Engineer: The target is an RNA polymerase sigma factor 70 region 4 type 2 domain-containing protein from the Terrabacteria group.

Target sequence: MRATIAGEGRVEALYRTQGDRIWRAVWAYAQDPDLASDAVAEAFAQAIARGAAIHSPAAWVWRASFRIAAGMLKDRRRTVGLDRQATYEMSDLNGDLVWALQQLPPQQRAAVVLFYYADHPIREIAAILDASLVAVRVNLSRGRKRLREILESNHA

Starting minibinder: DEAAERAADDLVQFLFLLRAASDQGVSEEEFLRVIDEAEADEEYEVPNEAGEIARMRFSARRLRAGRREARRMLGRPITSESVREQKRRQRRR

This is the structural model for those sequences.
């Protein structure tokens, strides 16, 4: 059992123990660190405002973070247009993964990030993304295949 | 088919775990060395570039399978030695 800090609320403890993990997952999904920071901060603010009404702060904040980020991405595409480029200058496997993720459809990208990076089981991913178990499984399968194809073409 | 699905799954897992290690400050070279030395599926303590201990949980068998898939795809070795050689070439300018 991990010790809590005296006087610390449940949401504050969640921020301390999982905040970085949540932020990095949202960043990998959104491919935009500023957007990810805004979405995660808003999700935590909403959790604080709801207080004891939230049964599971972790489940709630994971869901809210991805929902808010998805909404921000959708709004950004409507007002500014999708104009993002990979700016990764390092030619290593990490840079290859970042670039390949940018090429995935958002639902496939979200699924692979939540499954492989955040280590969520499929049923939790379905809850986070408000999708069916079947949809998550399909998006994972398609995301894996697409990532492999993108990486192969990049090194051909 | 199932073989292609397993290969893609292993490849993607390998790449994402390498990214997670990098996010904790573990160099690619050190991560690959840990994979070479790992014998069981468990939590590993790995020093990062700042001298701090990063903790990672993985399946050594699956990670080695994923590394093999990455090697086949890239057509070159992916080892701690090959990463060191690549870094040396990048520094000679």
């Amino acid at each position: 059992m991990r010790a809590t800090i005296a006087g610390e609320g449940r949401v504050e403890a969640l921020y301390r123990t999982q905040g970085d993990r949540i932020w990095r997952a949202v960043w990998a999904y959104a491919q935009d660190p500023d957007l990810a920071s805004d979405a995660v901060a808003e999700a935590f603010a909403q959790a604080i405002a709801r207080g004891a009404a939230i049964h599971s702060p972790a489940a709630w904040v994971w869901r809210a973070s991805f929902r808010i980020a998805a909404g921000m991405l959708k709004d950004r595409r409507r007002t500014v247009g999708l104009d993002r480029q990979a700016t990764y200058e390092m030619s290593d496997l990490n840079g290859d993964l970042v670039w390949a993720l940018q090429q995935l459809p958002p639902q496939q990208r979200a699924a692979v990030v939540l499954f492989y990076y955040a280590d969520h089981p499929i049923r939790e991913i379905a809850a986070i993304l408000d999708a069916s178990l079947v949809a998550v499984r399909v998006n994972l399968s398609r995301g894996r295949k697409r990532l492999r194809e993108i990486l192969e073409s990049n090194h051909a | 088919d199932e073989a292609a699905e397993r290969a893609a799954d292993d490849l993607v897992q390998f790449l994402f775990l390498l990214r997670a290690a990098s996010d904790q400050g573990v160099s690619e070279e050190e991560f690959l060395r840990v994979i070479d030395e790992a014998e069981a599926d468990e939590e590993y303590e790995v020093p990062n570039e700042a001298g701090e201990i990063a903790r990672m949980r993985f399946s050594a068998r699956r990670l080695r399978a994923g590394r093999r898939e990455a090697r086949r795809m890239l057509g070159r070795p992916i080892t701690s030695e090959s990463v060191r050689e690549q870094k040396r070439r990048q520094r000679r300018r």

Analyst: Every structure and binding outcome here is computed, not measured.

Engineer: What happens to the starting binder with F14->I and E28->D?

Analyst: The mutant is predicted to be deleterious, so the start remains our reference. In the binder's first helix, F14 rests against target L93, a contact isoleucine loses. In the second, D28 no longer sits near the like-charged target D92, but the pose shifts and any relief seems insufficient.

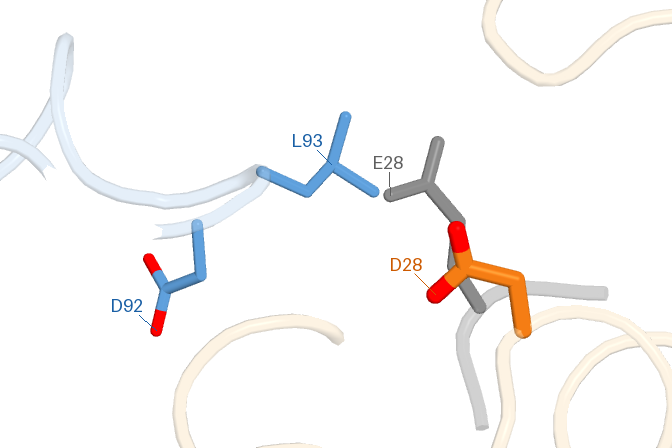
E28->D near target D92 and L93, with the old side chain gray, the new one orange and target residues blue. Each close-up shows one of several predicted models, with close polar atoms joined by dashes; the text goes by what most predictions agree on, which may be fewer bonds.

Engineer: And R19->L, D23->E and K87->F?

Analyst: Together they are predicted to be neutral, and none is kept. On the first helix, L19 retains arginine's contacts with target N94 and L97 and adds W27 and Y117. However, E23 gives up aspartate's salt bridge to target R24 and hydrogen bond to Y117, perhaps cancelling the gain. Neither residue at binder position 87 makes steady contact.

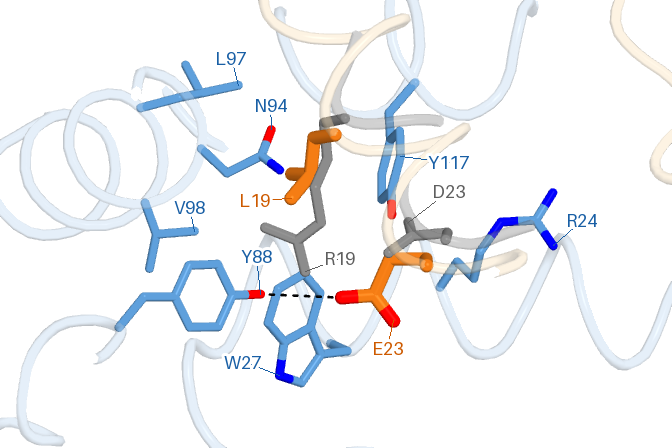
R19->L and D23->E beside target R24, W27, N94, L97 and Y117.

Engineer: How about F16->L with D23->N?

Analyst: The prediction is strongly deleterious, with no reliable pose. In the reference, binder F16 nestles among target L97, L101, V112, V113, Y116 and Y117. Leucine may underfill that hydrophobic pocket, while asparagine lacks the charge to pair with target R24. Either could be responsible.

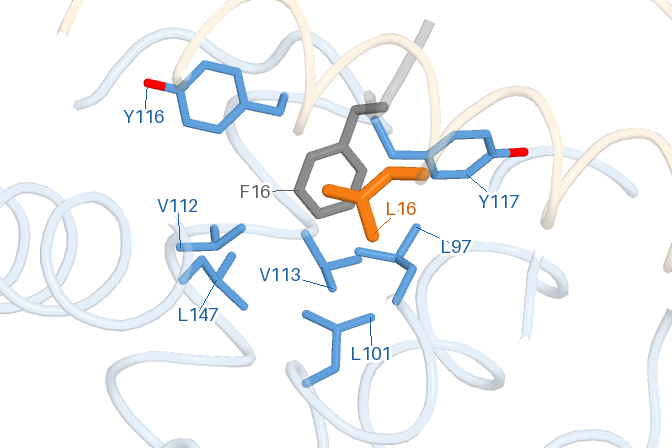
F16->L among target L97, L101, V112, V113, Y116 and Y117.

Engineer: What do L15->V and E69->D do?

Analyst: They are predicted to be deleterious. Binder L15 touches target L93 and L97; in a shifted pose, valine trades L93 for L151. On the third helix, D69 loses glutamate's salt bridge to target R148. Both shorter side chains may simply lack reach.

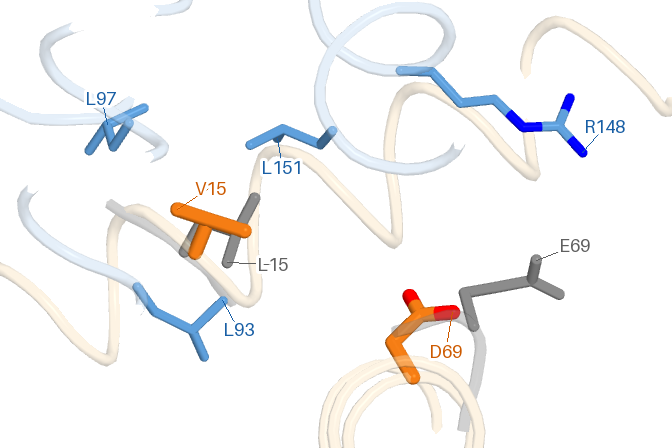
L15->V and E69->D with target L93, L97, R148 and L151.

Engineer: What about D23->P and M73->H?

Analyst: This pair is predicted to be highly deleterious, and no pose is trustworthy. Proline cannot reproduce aspartate's bonds to target R24 and Y117 and may distort the helix. Histidine puts a polar ring where binder M73 leans on target L151 and E152.

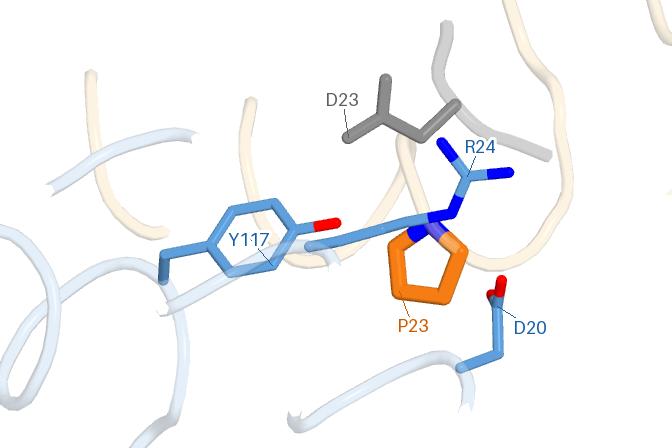
D23->P laid onto the reference pose, near target D20, R24 and Y117.

Engineer: Suppose R19->L and D23->E come with L74->A.

Analyst: That mutant is predicted to be beneficial and becomes the reference. L19 again spreads across target W27, N94, L97 and Y117, a largely hydrophobic patch suited to leucine. E23 lies against target R24, and binder E28 gains a hydrogen bond to target S91. A74, on the third helix, only grazes target H155, which leucine contacted. The first two changes were neutral alongside K87->F, so context matters, though the contacts don't clearly show why.

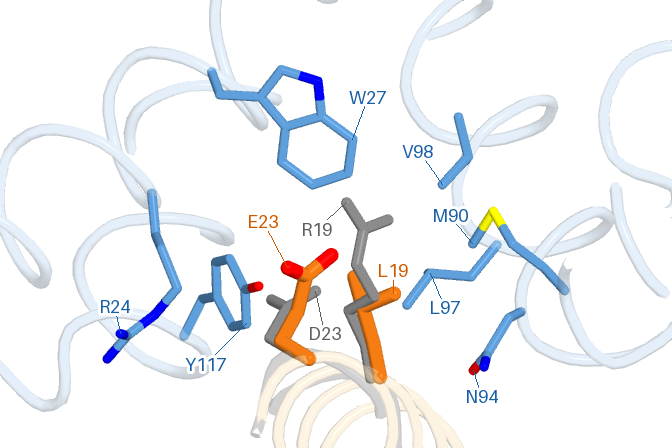
R19->L and D23->E facing target R24, W27, N94, L97 and Y117.

Engineer: From there, what of S22->A and K87->F?

Analyst: A deleterious result is predicted, so the reference stays. Alanine lacks the hydroxyl through which binder S22 hydrogen-bonds to target N94, a plausible cost. F87 finds no steady partner, and the shifted pose separates binder A8 from target R148.

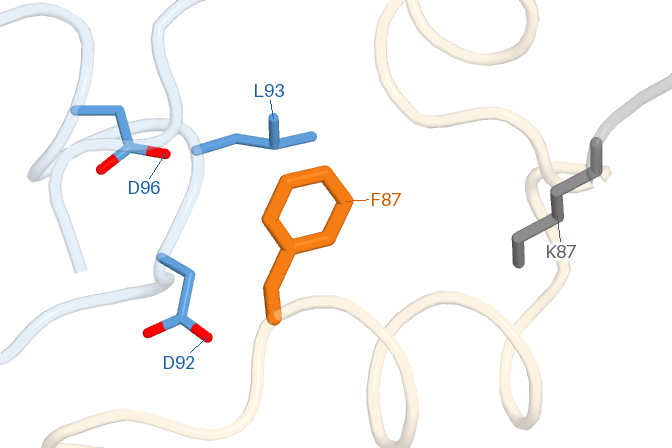
K87->F near target D92, L93 and D96, with the old binder laid onto the new pose.

Engineer: And V12->I with F14->I?

Analyst: These are predicted to be severely deleterious. I12, on the first helix, touches the same target residues as valine: Y116, R144 and L147. I14 again loses target L93. The pose moves, and binder L11, E28 and M73 lose contacts too.

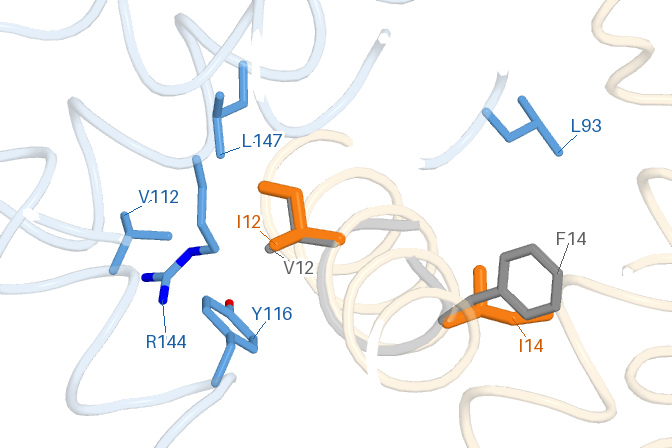
V12->I and F14->I beside target L93, Y116, R144 and L147.

Engineer: How does D36->E fare with K87->F?

Analyst: It is predicted to be beneficial, and both changes enter the reference. On the fourth helix, F87 now settles against target L93 and L151, good partners for an aromatic ring, where lysine had no steady contact. The shifted pose adds hydrogen bonds from binder Q13 and R61 to the target backbone at Y116 and F115, and from binder S59 to target D119. Position 36, on the second helix, makes no steady contact either way. Since F87 found no partner earlier, the credit belongs to the pair.

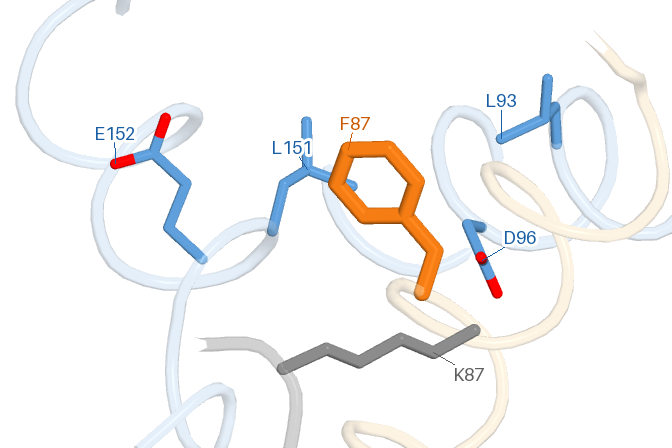
K87->F with target L93, D96, L151 and E152, the old binder laid onto the new pose.

Engineer: What follows from V12->I, S22->A and Q24->M?

Analyst: A large deleterious effect is predicted. I12 keeps valine's partners, A22 loses the bond to target N94, and binder M24 merely brushes target R24. As the pose shifts, the new hydrogen bonds from binder Q13, S59 and R61 disappear.

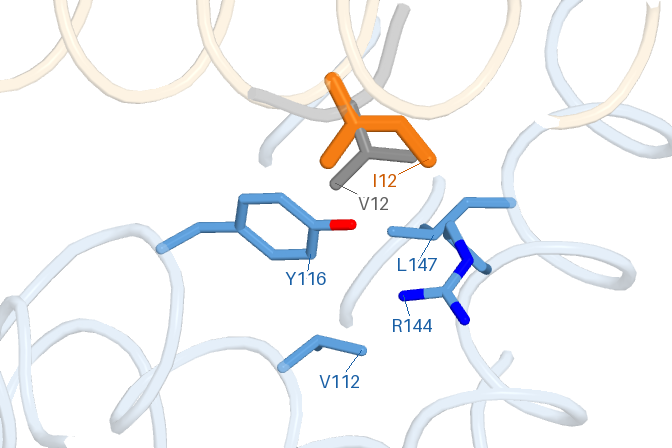
V12->I amid target V112, Y116, R144 and L147.

Engineer: And V12->I with V34->I?

Analyst: This too is predicted to be strongly deleterious. Binder position 34, on the second helix, has no steady target contact, and I12 keeps the same neighbors. Yet binder E23 loses its salt bridge to target R24, and Q13 and S59 lose hydrogen bonds. The extra carbon at 12 may nudge the helix out of place, though an internal effect of I34 is possible.

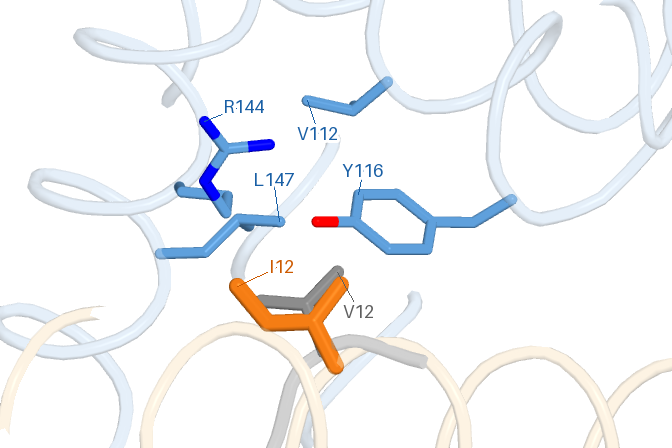
V12->I next to target V112, Y116, R144 and L147.

Engineer: What if V12->I accompanies A4->E and A8->D?

Analyst: The predicted effect is sharply deleterious. Early in the first helix, E4 loses alanine's faint contact with target R148, while D8 adds a salt bridge to it. Still, the same bonds from binder Q13, E23 and S59 break. Every mutant with I12 has fared much worse, suggesting a tight site, although that change never appears alone.

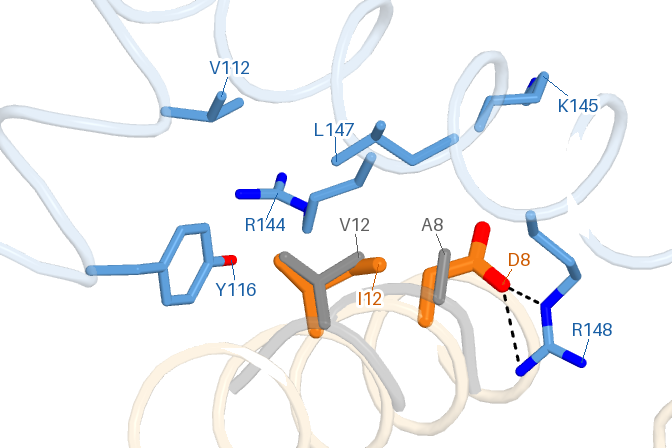
V12->I and A8->D against target Y116, R144, L147 and R148.

Engineer: How about A4->G, L11->V and Q90->E?

Analyst: They are predicted to be very deleterious. G4 makes a backbone hydrogen bond to target R148, and E90, on the fourth helix, newly touches target H155. But V11 loses leucine's contact with R148, and both glycine and valine favor helices less than the residues they replace, which may contribute.

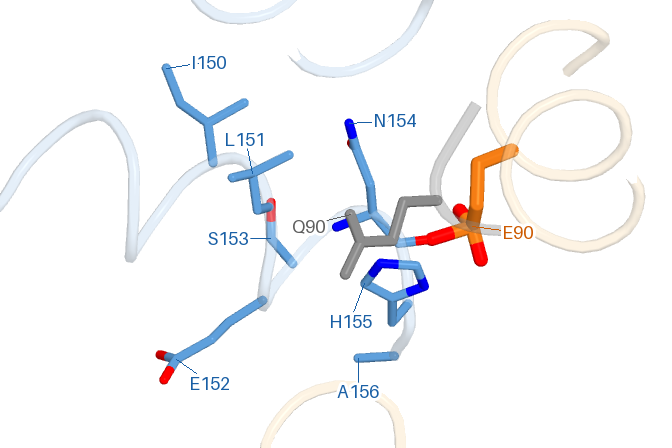
Q90->E near target residues I150 to A156, including H155.

Engineer: And Q13->I, L15->M and V83->N?

Analyst: The combination is predicted to be heavily deleterious. M15 extends leucine's contact with target L97 to L93 and L151. However, I13 still touches target Y116 but loses glutamine's hydrogen bond to its backbone, and polar N83, on the fourth helix, abandons valine's contact with target L93. The pose shifts, costing binder E23, S59 and R61 polar bonds.

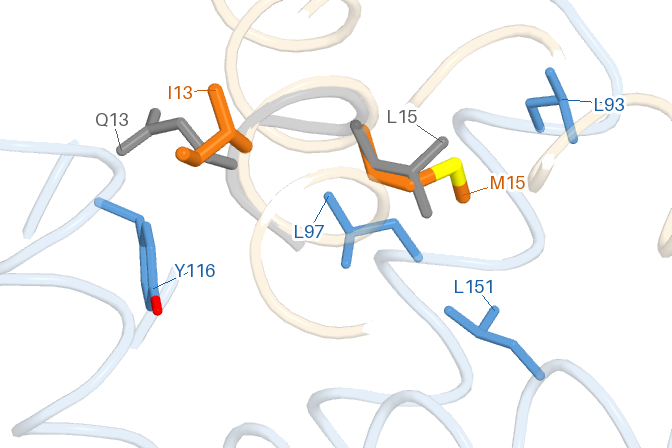
L15->M and Q13->I with target L93, L97, Y116 and L151.

Engineer: What about S22->A, E23->A and E36->D?

Analyst: Those are predicted to be strongly deleterious. The alanines remove hydrogen bonds to target N94 and Y117 and the salt bridge to R24. Restoring D36 alters no direct contact, but the pose moves, and binder Q13, S59 and R61 lose their hydrogen bonds.

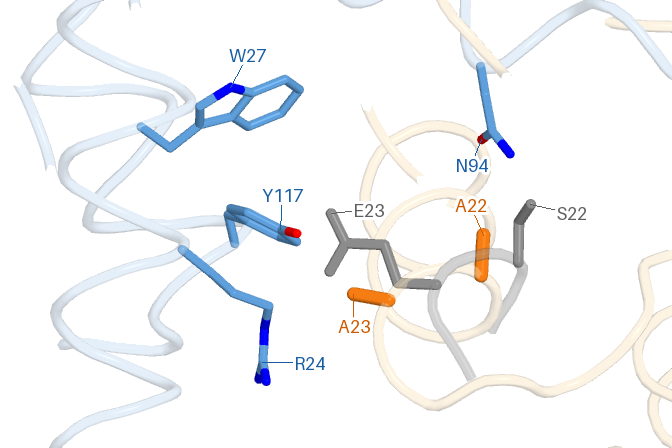
E23->A and S22->A facing target R24, W27, N94 and Y117.

Engineer: Which design comes out best?

Analyst: The one carrying R19->L, D23->E, L74->A, D36->E and K87->F. It is predicted to be far better than the start, with a confidently modelled interface.

Its sequence: DEAAERAADDLVQFLFLLLAASEQGVSEEEFLRVIEEAEADEEYEVPNEAGEIARMRFSARRLRAGRREARRMAGRPITSESVREQFRRQRRR

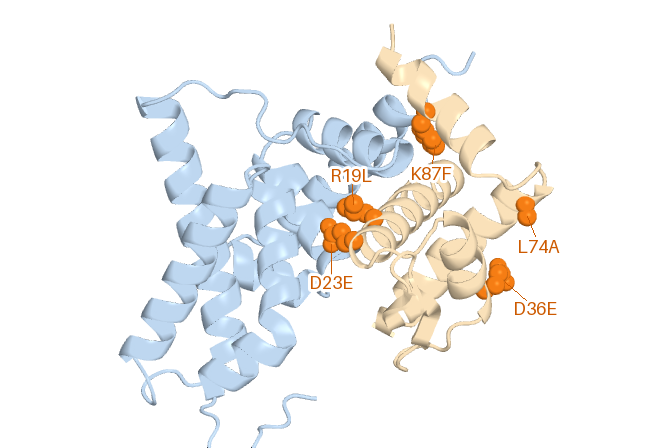
The whole final complex, with the target pale blue, the binder pale orange and side chains that differ from the start as orange spheres.

Engineer: So what does this target want from a binder?

Analyst: The predictions favor a first helix with a well-fitted hydrophobic face: valine at 12 against target Y116, R144 and L147, phenylalanine at 16 in the pocket around L101 and V112, and leucines at 15 and 19 over L97. Nonpolar binder L18, V83 and F87 cover target L93, and L11 lies along target R148.

Around that core, they favor polar partners: binder E5 for target R144, D9 and Q13 for Y116, S22 for N94, and an acid at 23 for R24. Binder S59 and R61 engage target D119, and binder R91 pairs with target D96.

With the caveat that changes always came in groups, they argue against enlarging binder V12, shrinking L11, L15 or F16, putting isoleucine at 14, or stripping the polar groups from 13, 22 and 23. A new contact is often not enough when the established ones slip.